# Tuning an antibody against the toxin CbtA

The surface that this antibody covers on CbtA, a cytoskeleton-binding toxin from Escherichia coli, consists mostly of helices and the loop between them. Positively charged side chains share it with leucines, an isoleucine and a tyrosine.

The target sequence: MKTLPVLPGQAASSRPSPVEIWQILLSRLLDQHYGLTLNDTPFADERVIEQHIEAGISLCDAVNFLVEKYALVRTDQPGFSACTRSQLINSIDILRARRATGLMTRDNYRTVNNITLGKYPEAK

The starting antibody Fv: VH: QITLKESGPTLVKPTQTLTLTCTFSGFSLSNSDLGVSWIRQPPGKALEWLASIYYDDDKDYNPSLKSRLTVTKDTSKNQVVLTMTNMDPVDTATYYCARRDIPYFDYWGQGTLVTVSS VL: DIQMTQSPSSLSTSVGDRVTITCRASQDIDVGIAWYQQKPGKAPKLLIYDLITLQSGVASRFSGSGSGTDFTFTISSLQPEDVATYFCQQLAEEPTTFGQGTKLEIK

Modelled complex:
Amino acid sequence: MKTLPVLPGQAASSRPSPVEIWQILLSRLLDQHYGLTLNDTPFADERVIEQHIEAGISLCDAVNFLVEKYALVRTDQPGFSACTRSQLINSIDILRARRATGLMTRDNYRTVNNITLGKYPEAK
Amino acid sequence: QITLKESGPTLVKPTQTLTLTCTFSGFSLSNSDLGVSWIRQPPGKALEWLASIYYDDDKDYNPSLKSRLTVTKDTSKNQVVLTMTNMDPVDTATYYCARRDIPYFDYWGQGTLVTVSS
Amino acid sequence: DIQMTQSPSSLSTSVGDRVTITCRASQDIDVGIAWYQQKPGKAPKLLIYDLITLQSGVASRFSGSGSGTDFTFTISSLQPEDVATYFCQQLAEEPTTFGQGTKLEIK
Repeated sequence: MKTLPVLPGQAASSRPSPVEIWQILLSRLLDQHYGLTLNDTPFADERVIEQHIEAGISLCDAVNFLVEKYALVRTDQPGFSACTRSQLINSIDILRARRATGLMTRDNYRTVNNITLGKYPEAK
Repeated sequence: QITLKESGPTLVKPTQTLTLTCTFSGFSLSNSDLGVSWIRQPPGKALEWLASIYYDDDKDYNPSLKSRLTVTKDTSKNQVVLTMTNMDPVDTATYYCARRDIPYFDYWGQGTLVTVSS
Repeated sequence: DIQMTQSPSSLSTSVGDRVTITCRASQDIDVGIAWYQQKPGKAPKLLIYDLITLQSGVASRFSGSGSGTDFTFTISSLQPEDVATYFCQQLAEEPTTFGQGTKLEIK
């Protein structure tokens, strides 16, 4: 019996691939902060995600490149703060997304850290 | 109330094997994503993570010491045991056990000083 | 391994003063830092994780900031019960490593 393809944004059971980790986190970040889905961005294409991972691009930089290129506006920041007036996400947003998606388990946390920072060991 | 306590010898001769036991209460390794870890602190130096063990018996070791370390658990006794072979005076340190809630150490034992000398 | 260097190694100041302790990482760890308190003769206690998040039950006078290689731990108004050694932990790379600690005393 062959396994069915994993849909974008779905977590694999115990050890998601680098592409799956990006899909899960990008889906969360885009929805949480901009009200978008992966399909609204070039990251709907797994090959685009693979290229970013191989290039050693951090997840934060990948999202912020979209924010700058398409003039995205955050939808999740009521109230006043110098940090909350920026439309960019920061490393704290990445850390919160990693926890909210359930990826920070003992099996995954090192891989998630490395991949989101552009430090995938094989590519380096 | 979550507590951890280290027990074992306080004096070990060079080349001997150190065995330390961590006895804990207030949580269980049976049904959790929690672990128990060993960390040491040589006098006047930084803390050094040694090993972790988790509910499903998965283990993780500091690569620089891996060949000398073994960690095991007895879930029925709420105990974790560290074994460190070929002790040397440079291994003199306070040894702690701590609960690991990935990636942090949220509850620690009081520690036990182990001195390695002839 | 990533080396964490704390400064100062010790600090003596007055109740009510603002206290600042720094950690410098030997390479970029982004925001992967935690802070611990260890009172004399007691077990270490986690205060702050994920750079800025206070552990449950930790007073709001404790805070963390920074990114990259330079990080700051602050006590906004020192209290007598804050006499302790404070140390940082990096979580960006295995093995996880710690600063050597900063001993805080009251004048």

Every structure and binding outcome here is computed, not measured. Antibody residues carry H: for the heavy chain or L: for the light chain, and residues without a prefix belong to CbtA. Numbering is sequential along each chain. Each step modifies the current lead, the best design so far.

## 1. A light-chain framework position

Predicted affinity after L:Y49D stands about level with that of the starting design. The tyrosine only grazes Arg99, whereas the aspartate forms a salt bridge with it. Elsewhere, Tyr109 trades a hydrogen bond with L:Glu94 for one with the L:Leu91 backbone. The new charge pair brings no clear benefit, and the starting design stays.

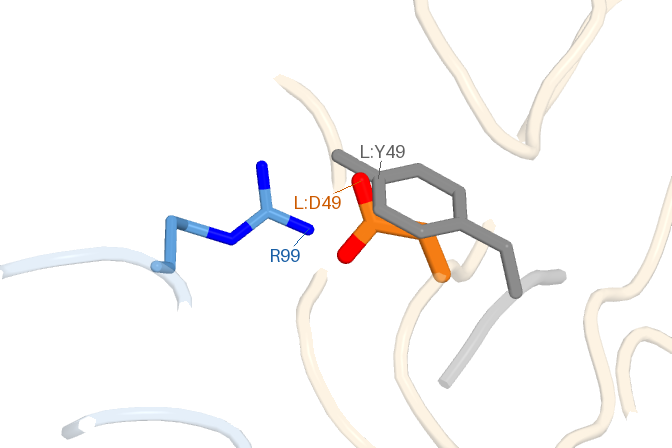
L:Y49D beside Arg99, with the old side chain gray, the new one orange and the target blue. Here and below, any dashes link polar atoms that lie close in one sampled model; the text follows the consensus of the predictions, so the two can differ.

## 2. Substitutions across both chains

Here H:L34I, H:Y54W, L:D30S and L:E94D are examined together. Modelled binding is essentially unaffected. H:Trp54 rests against Arg106 as the tyrosine did, and H:Ile34 makes no lasting contact. L:Ser30 keeps the hydrogen bond to Ser91 but leaves Leu117, while L:Asp94 exchanges a hydrogen bond to Tyr109 for a salt bridge with Arg110. Gains and losses may cancel, and none of the substitutions is kept.

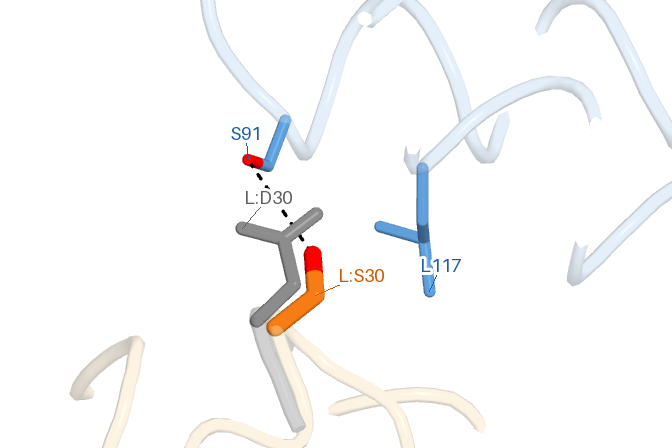
L:D30S with Ser91 and Leu117.

## 3. Glutamine in CDR-L1

For this binder, L:V31Q is predicted to hinder binding. The valine nestles against Ser91, Ile92 and Leu95, a largely hydrophobic patch that probably suits a longer, polar side chain poorly. The variant cannot be placed reliably on the target, so its contacts are unknown. Valine stays.

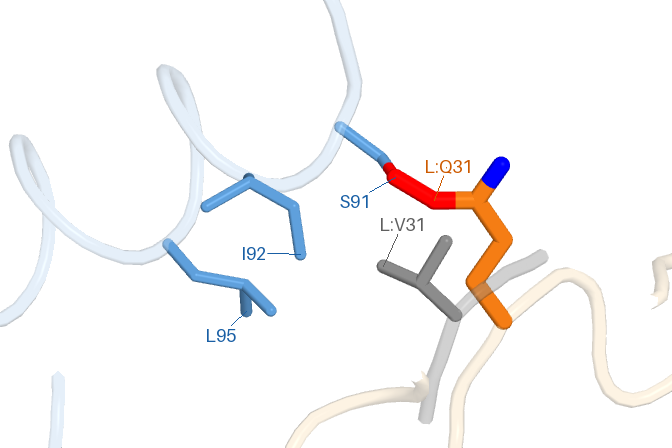
L:V31Q with Ser91, Ile92 and Leu95.

## 4. CDR-H3 and the light-chain loops

Predicted affinity after H:D101H, H:P103Y, L:G32A and L:E94D stands far above that of the current lead. Where the proline touched only Tyr109, H:Tyr103 lies against Arg106, Tyr109 and Arg110 and hydrogen-bonds to the Arg106 backbone. L:Ala32 adds packing on Tyr109, and L:Asp94 pairs with Arg110. H:His101, like the aspartate before it, has no steady contact.

The antibody shifts, losing the salt bridge between L:Asp50 and Arg99. Fuller packing around Tyr109 plausibly explains the gain, but no single substitution can take the credit. All four are carried forward.

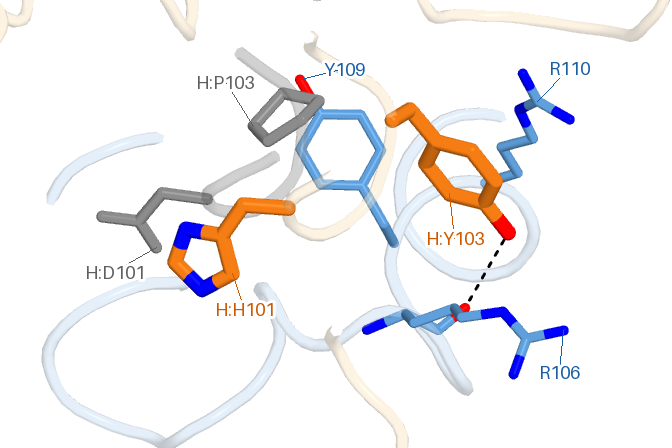
H:P103Y and H:D101H with Arg106, Tyr109 and Arg110.

## 5. Acids and an amide

This step examines H:S32E, H:Y54E, L:T53Q and L:E93D. Computed binding is little changed. H:Glu54 forms a salt bridge with Arg106, but H:Glu32 lacks the serine's backbone hydrogen bond to that residue. L:Gln53 still leans on Arg99, without the threonine's hydrogen bond, and L:Asp93 remains at the fringe of Arg110. The trade appears even, and the current lead stays.

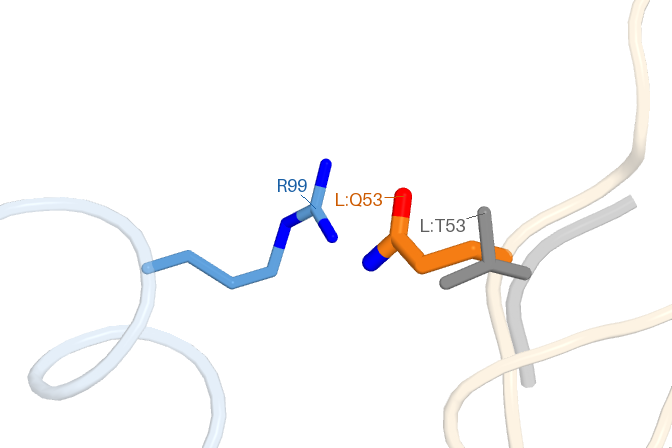
L:T53Q with Arg99.

## 6. Tryptophan in CDR-L3

In the predictions, L:T96W probably hinders binding. The threonine hardly reaches Arg110, while the tryptophan settles against Tyr109. However, H:Tyr103 loses its hydrogen bond and its packing on Arg106 and Arg110, suggesting that the bulky ring disturbs it. The substitution is dropped.

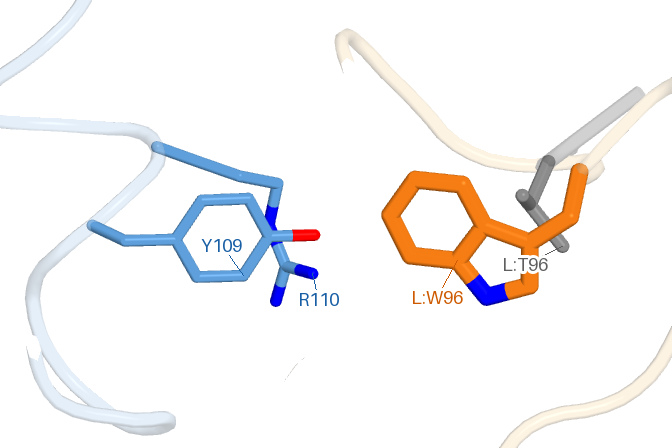
L:T96W with Tyr109 and Arg110.

## 7. Tryptophan in CDR-H2

Modelled affinity after H:Y54W alone probably falls below that of the current lead. Either ring lies against Arg106, but with tryptophan the backbone hydrogen bond from H:Ser32 to that arginine disappears. L:Asp50 regains its bridge to Arg99, apparently without making up the difference. Tyrosine stays.

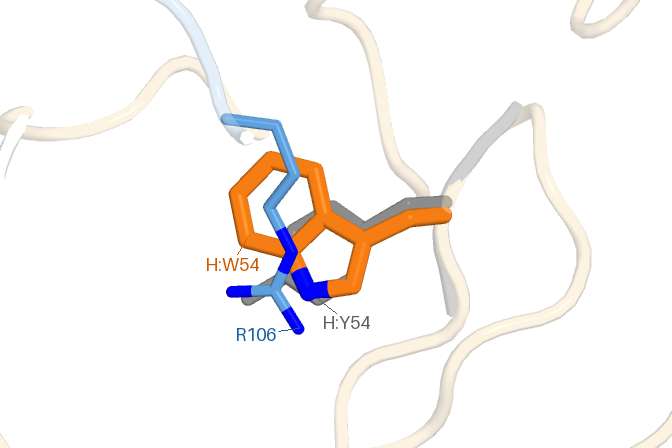
H:Y54W with Arg106, the old binder laid onto the new pose.

## 8. From acid to amide in CDR-H2

Here H:D58Q is examined. Predicted binding is diminished by it. In the current lead, H:Asp58 forms a salt bridge with Arg106, whereas neutral glutamine offers only a hydrogen bond. H:Tyr103 also loses its packing on that arginine. The negative charge seems to matter here, and the aspartate is retained.

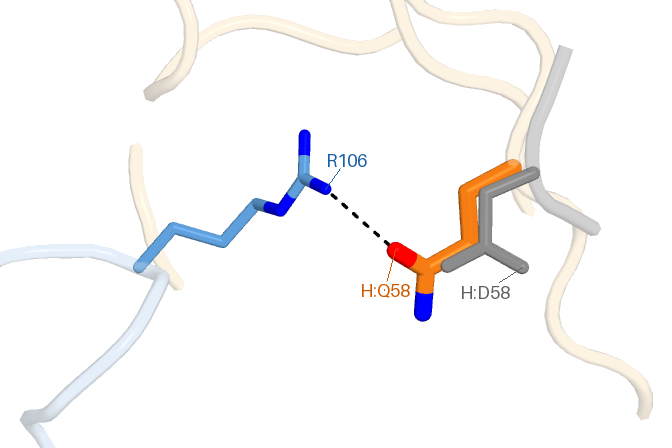
H:D58Q with Arg106.

## 9. Small side chains in several loops

The combination of H:S32P, H:R100A, L:A92S and L:E93S is predicted to be roughly binding-neutral. H:Ala100 removes a positive charge near Arg110, and H:Pro32 preserves the backbone hydrogen bond to Arg106. L:Ser92 bonds to Asn113 in place of the alanine's backbone bond to Arg110, while L:Ser93 stays peripheral. Lost CDR-L1 backbone bonds to Asn113 and Lys119 may offset any relief of repulsion. The set is not kept.

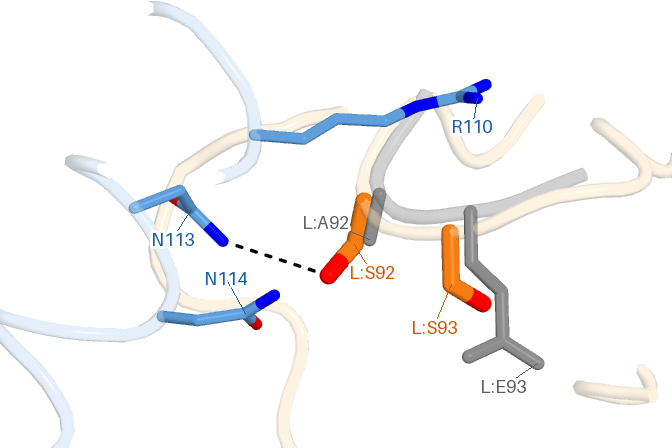
L:A92S and L:E93S with Arg110, Asn113 and Asn114.

## 10. From ring to amide in CDR-H2

Computed affinity after H:Y54Q stands above that of the current lead. Glutamine merely brushes Arg106, where tyrosine pressed against it, so the benefit seems indirect. H:Asp60 gains a salt bridge with Arg106, and H:Ser32 switches its hydrogen bonding from Arg106 to Asp107. Removing the ring may let the arginine settle among the heavy chain's acids, although it also ends up near H:Arg100. This variant becomes the current lead.

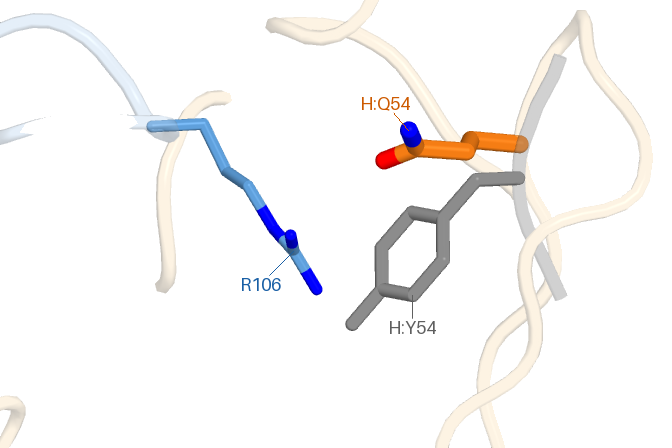
H:Y54Q with Arg106.

## 11. Redistributing bulk

This step examines H:Q54W, H:Y103T, L:L51A and L:A92F. Modelled binding is greatly diminished. H:Thr103 touches only Tyr109, giving up the tyrosine's hold on Arg106 and Arg110, and L:Ala51 no longer reaches Ile92. H:Trp54 meets Arg106 and L:Phe92 meets Asn113 and Leu117, but the antibody shifts and H:Asp33 loses Thr105 and Arg106. The missing tyrosine is a plausible cause, though the group does not isolate it. All four are discarded.

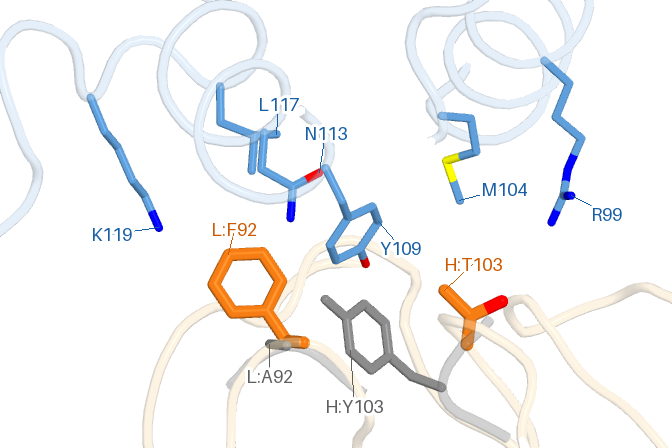
H:Y103T and L:A92F with Tyr109, Asn113, Leu117 and nearby target residues, the old binder laid onto the new pose.

## 12. An isoleucine in CDR-L1

For this binder, L:I29Q is expected to hinder binding. The isoleucine's backbone hydrogen-bonds to Asn113, while glutamine loses that bond and only skims Leu117 and Lys119. A side chain can matter by holding its loop in shape, which may be the isoleucine's role. It stays.

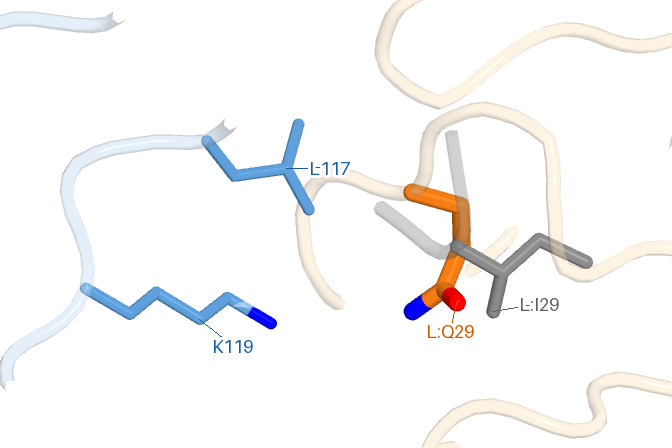
L:I29Q with Leu117 and Lys119.

## 13. Threonine in CDR-H3

Predicted affinity after H:I102T stands about level with that of the current lead. Isoleucine covers Thr105, Arg106 and Tyr109, and the smaller, more polar threonine keeps only Tyr109. New contacts with Arg106 from H:Ser32 and H:Gln54 may compensate. The current lead is unchanged.

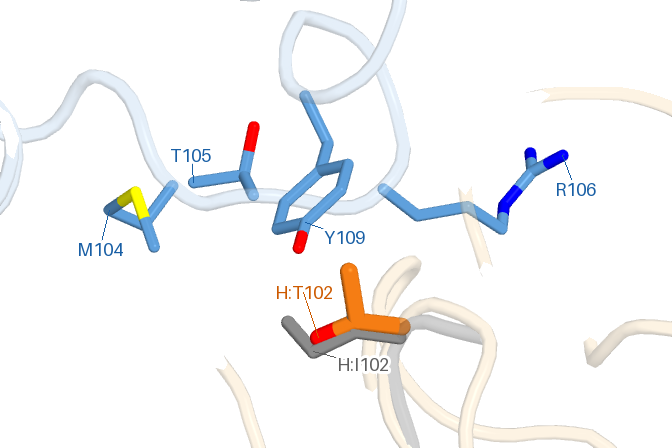
H:I102T with Met104, Thr105, Arg106 and Tyr109.

## 14. Alanine in CDR-L2

Here L:L51A is examined alone. Computed binding is weakened by it. Leucine makes only glancing contact with Ile92, and alanine has no steady contact, which hardly explains the result. H:Asp33 also lets go of Thr105 and Arg106, so the effect may spread across the interface. Leucine is retained.

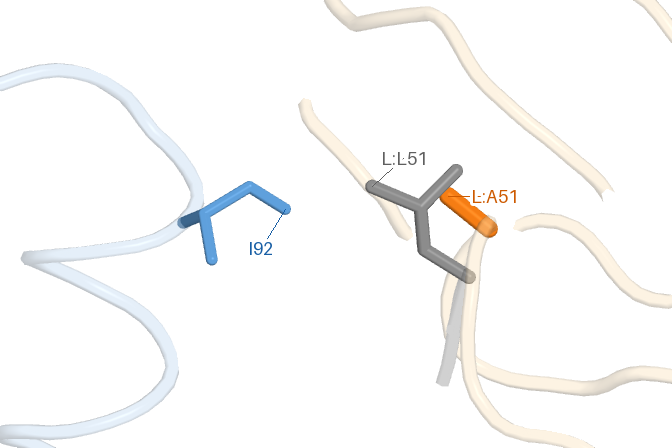
L:L51A with Ile92.

## 15. Valine in CDR-H3

H:I102V is roughly binding-neutral in the predictions. Valine, one carbon smaller, keeps Thr105 and Tyr109 but no longer reaches Arg106. Together with the threonine result, this suggests that a smaller branched side chain suffices here. With no clear gain, isoleucine stays.

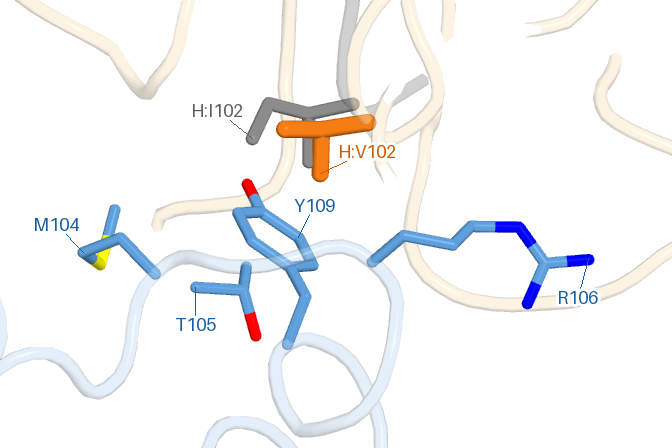
H:I102V with Met104, Thr105, Arg106 and Tyr109.

## 16. A shorter acid in CDR-L3

Modelled affinity after L:E93D about matches that of the current lead. The glutamate scarcely meets Arg110. The aspartate makes a backbone hydrogen bond to it, but neighboring L:Ala92 loses its own, so the bond effectively moves along by one residue. The substitution is not kept.

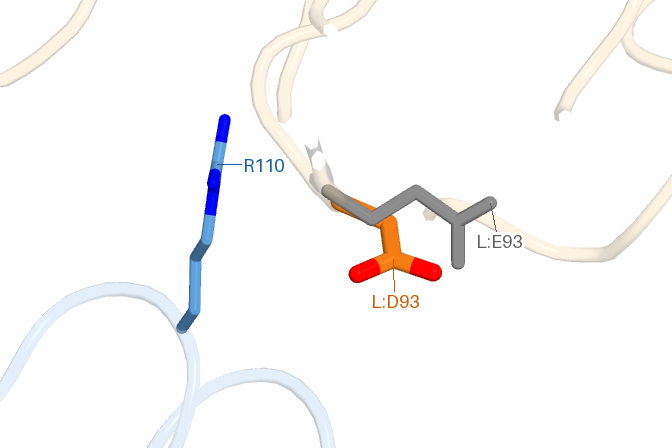
L:E93D with Arg110.

## 17. Serine in CDR-L1

Here L:D30S is examined alone. Predicted binding is slightly enhanced. Serine stays against Leu117 but loses the aspartate's hydrogen bond to Ser91. Meanwhile, L:Gln27 gains a hydrogen bond to Lys119 and H:Gln54 closes in on Arg106, which may explain the small gain. The substitution is carried forward, though its presence in the neutral set of step 2 suggests that other changes can mask or alter its effect.

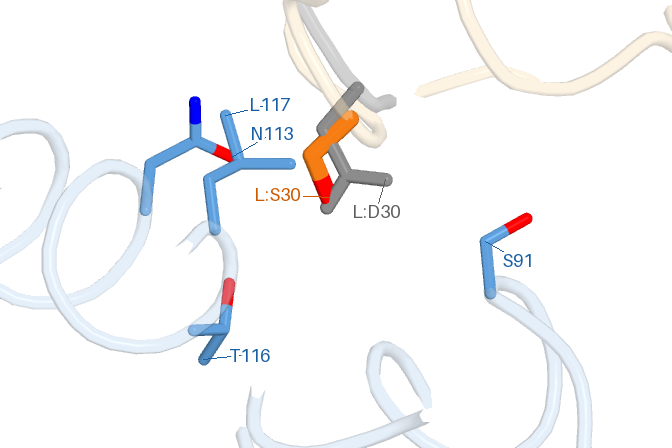
L:D30S with Ser91, Asn113, Thr116 and Leu117.

## What CbtA wants from a binder

The best design comes from step 17 and carries H:Y54Q, H:D101H, H:P103Y, L:D30S, L:G32A and L:E94D. Its predicted binding is far better than that of the starting design, and its interface is modelled with confidence.

Its sequence: VH: QITLKESGPTLVKPTQTLTLTCTFSGFSLSNSDLGVSWIRQPPGKALEWLASIQYDDDKDYNPSLKSRLTVTKDTSKNQVVLTMTNMDPVDTATYYCARRHIYYFDYWGQGTLVTVSS VL: DIQMTQSPSSLSTSVGDRVTITCRASQDISVAIAWYQQKPGKAPKLLIYDLITLQSGVASRFSGSGSGTDFTFTISSLQPEDVATYFCQQLAEDPTTFGQGTKLEIK

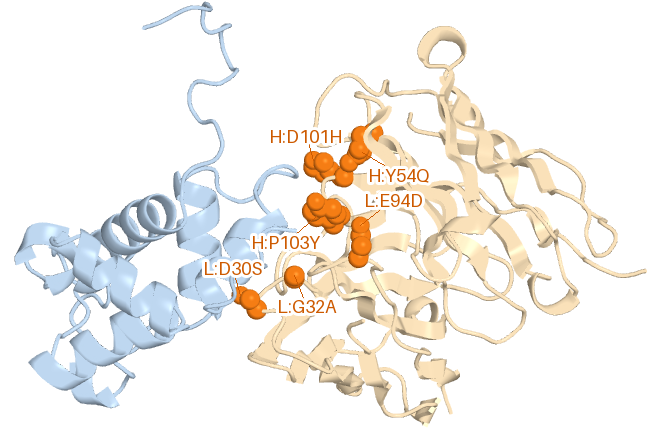
The final complex, with CbtA pale blue, the antibody pale orange and the side chains that differ from the start as orange spheres.

The predictions favor close packing around Tyr109, with acids placed at the flanking arginines. An aromatic H:Tyr103 spans Arg106, Tyr109 and Arg110, supported by a small L:Ala32 and by H:Ile102, where valine or threonine also serves. H:Asp58 and H:Asp60 pair with Arg106, H:Asp33 bonds to its backbone, and L:Asp94 pairs with Arg110. Beside Arg106, H:Gln54 is favored over an aromatic ring.

Along the helices, the predictions favor hydrophobic L:Val31 and L:Ile52 against the patch formed by Ile92 and Leu95, with a slight preference for neutral L:Ser30 at Leu117. They also favor keeping L:Ile29 and L:Leu51, even though those side chains make little direct contact.

They argue against neutralizing H:Asp58, replacing L:Ile29 or L:Val31 with glutamine, trimming L:Leu51 to alanine and, probably, putting tryptophan in place of L:Thr96. Extra acids are not automatically useful on this positive surface either: the new salt bridges from L:Asp49 and H:Glu54 both appear in designs with no clear predicted gain.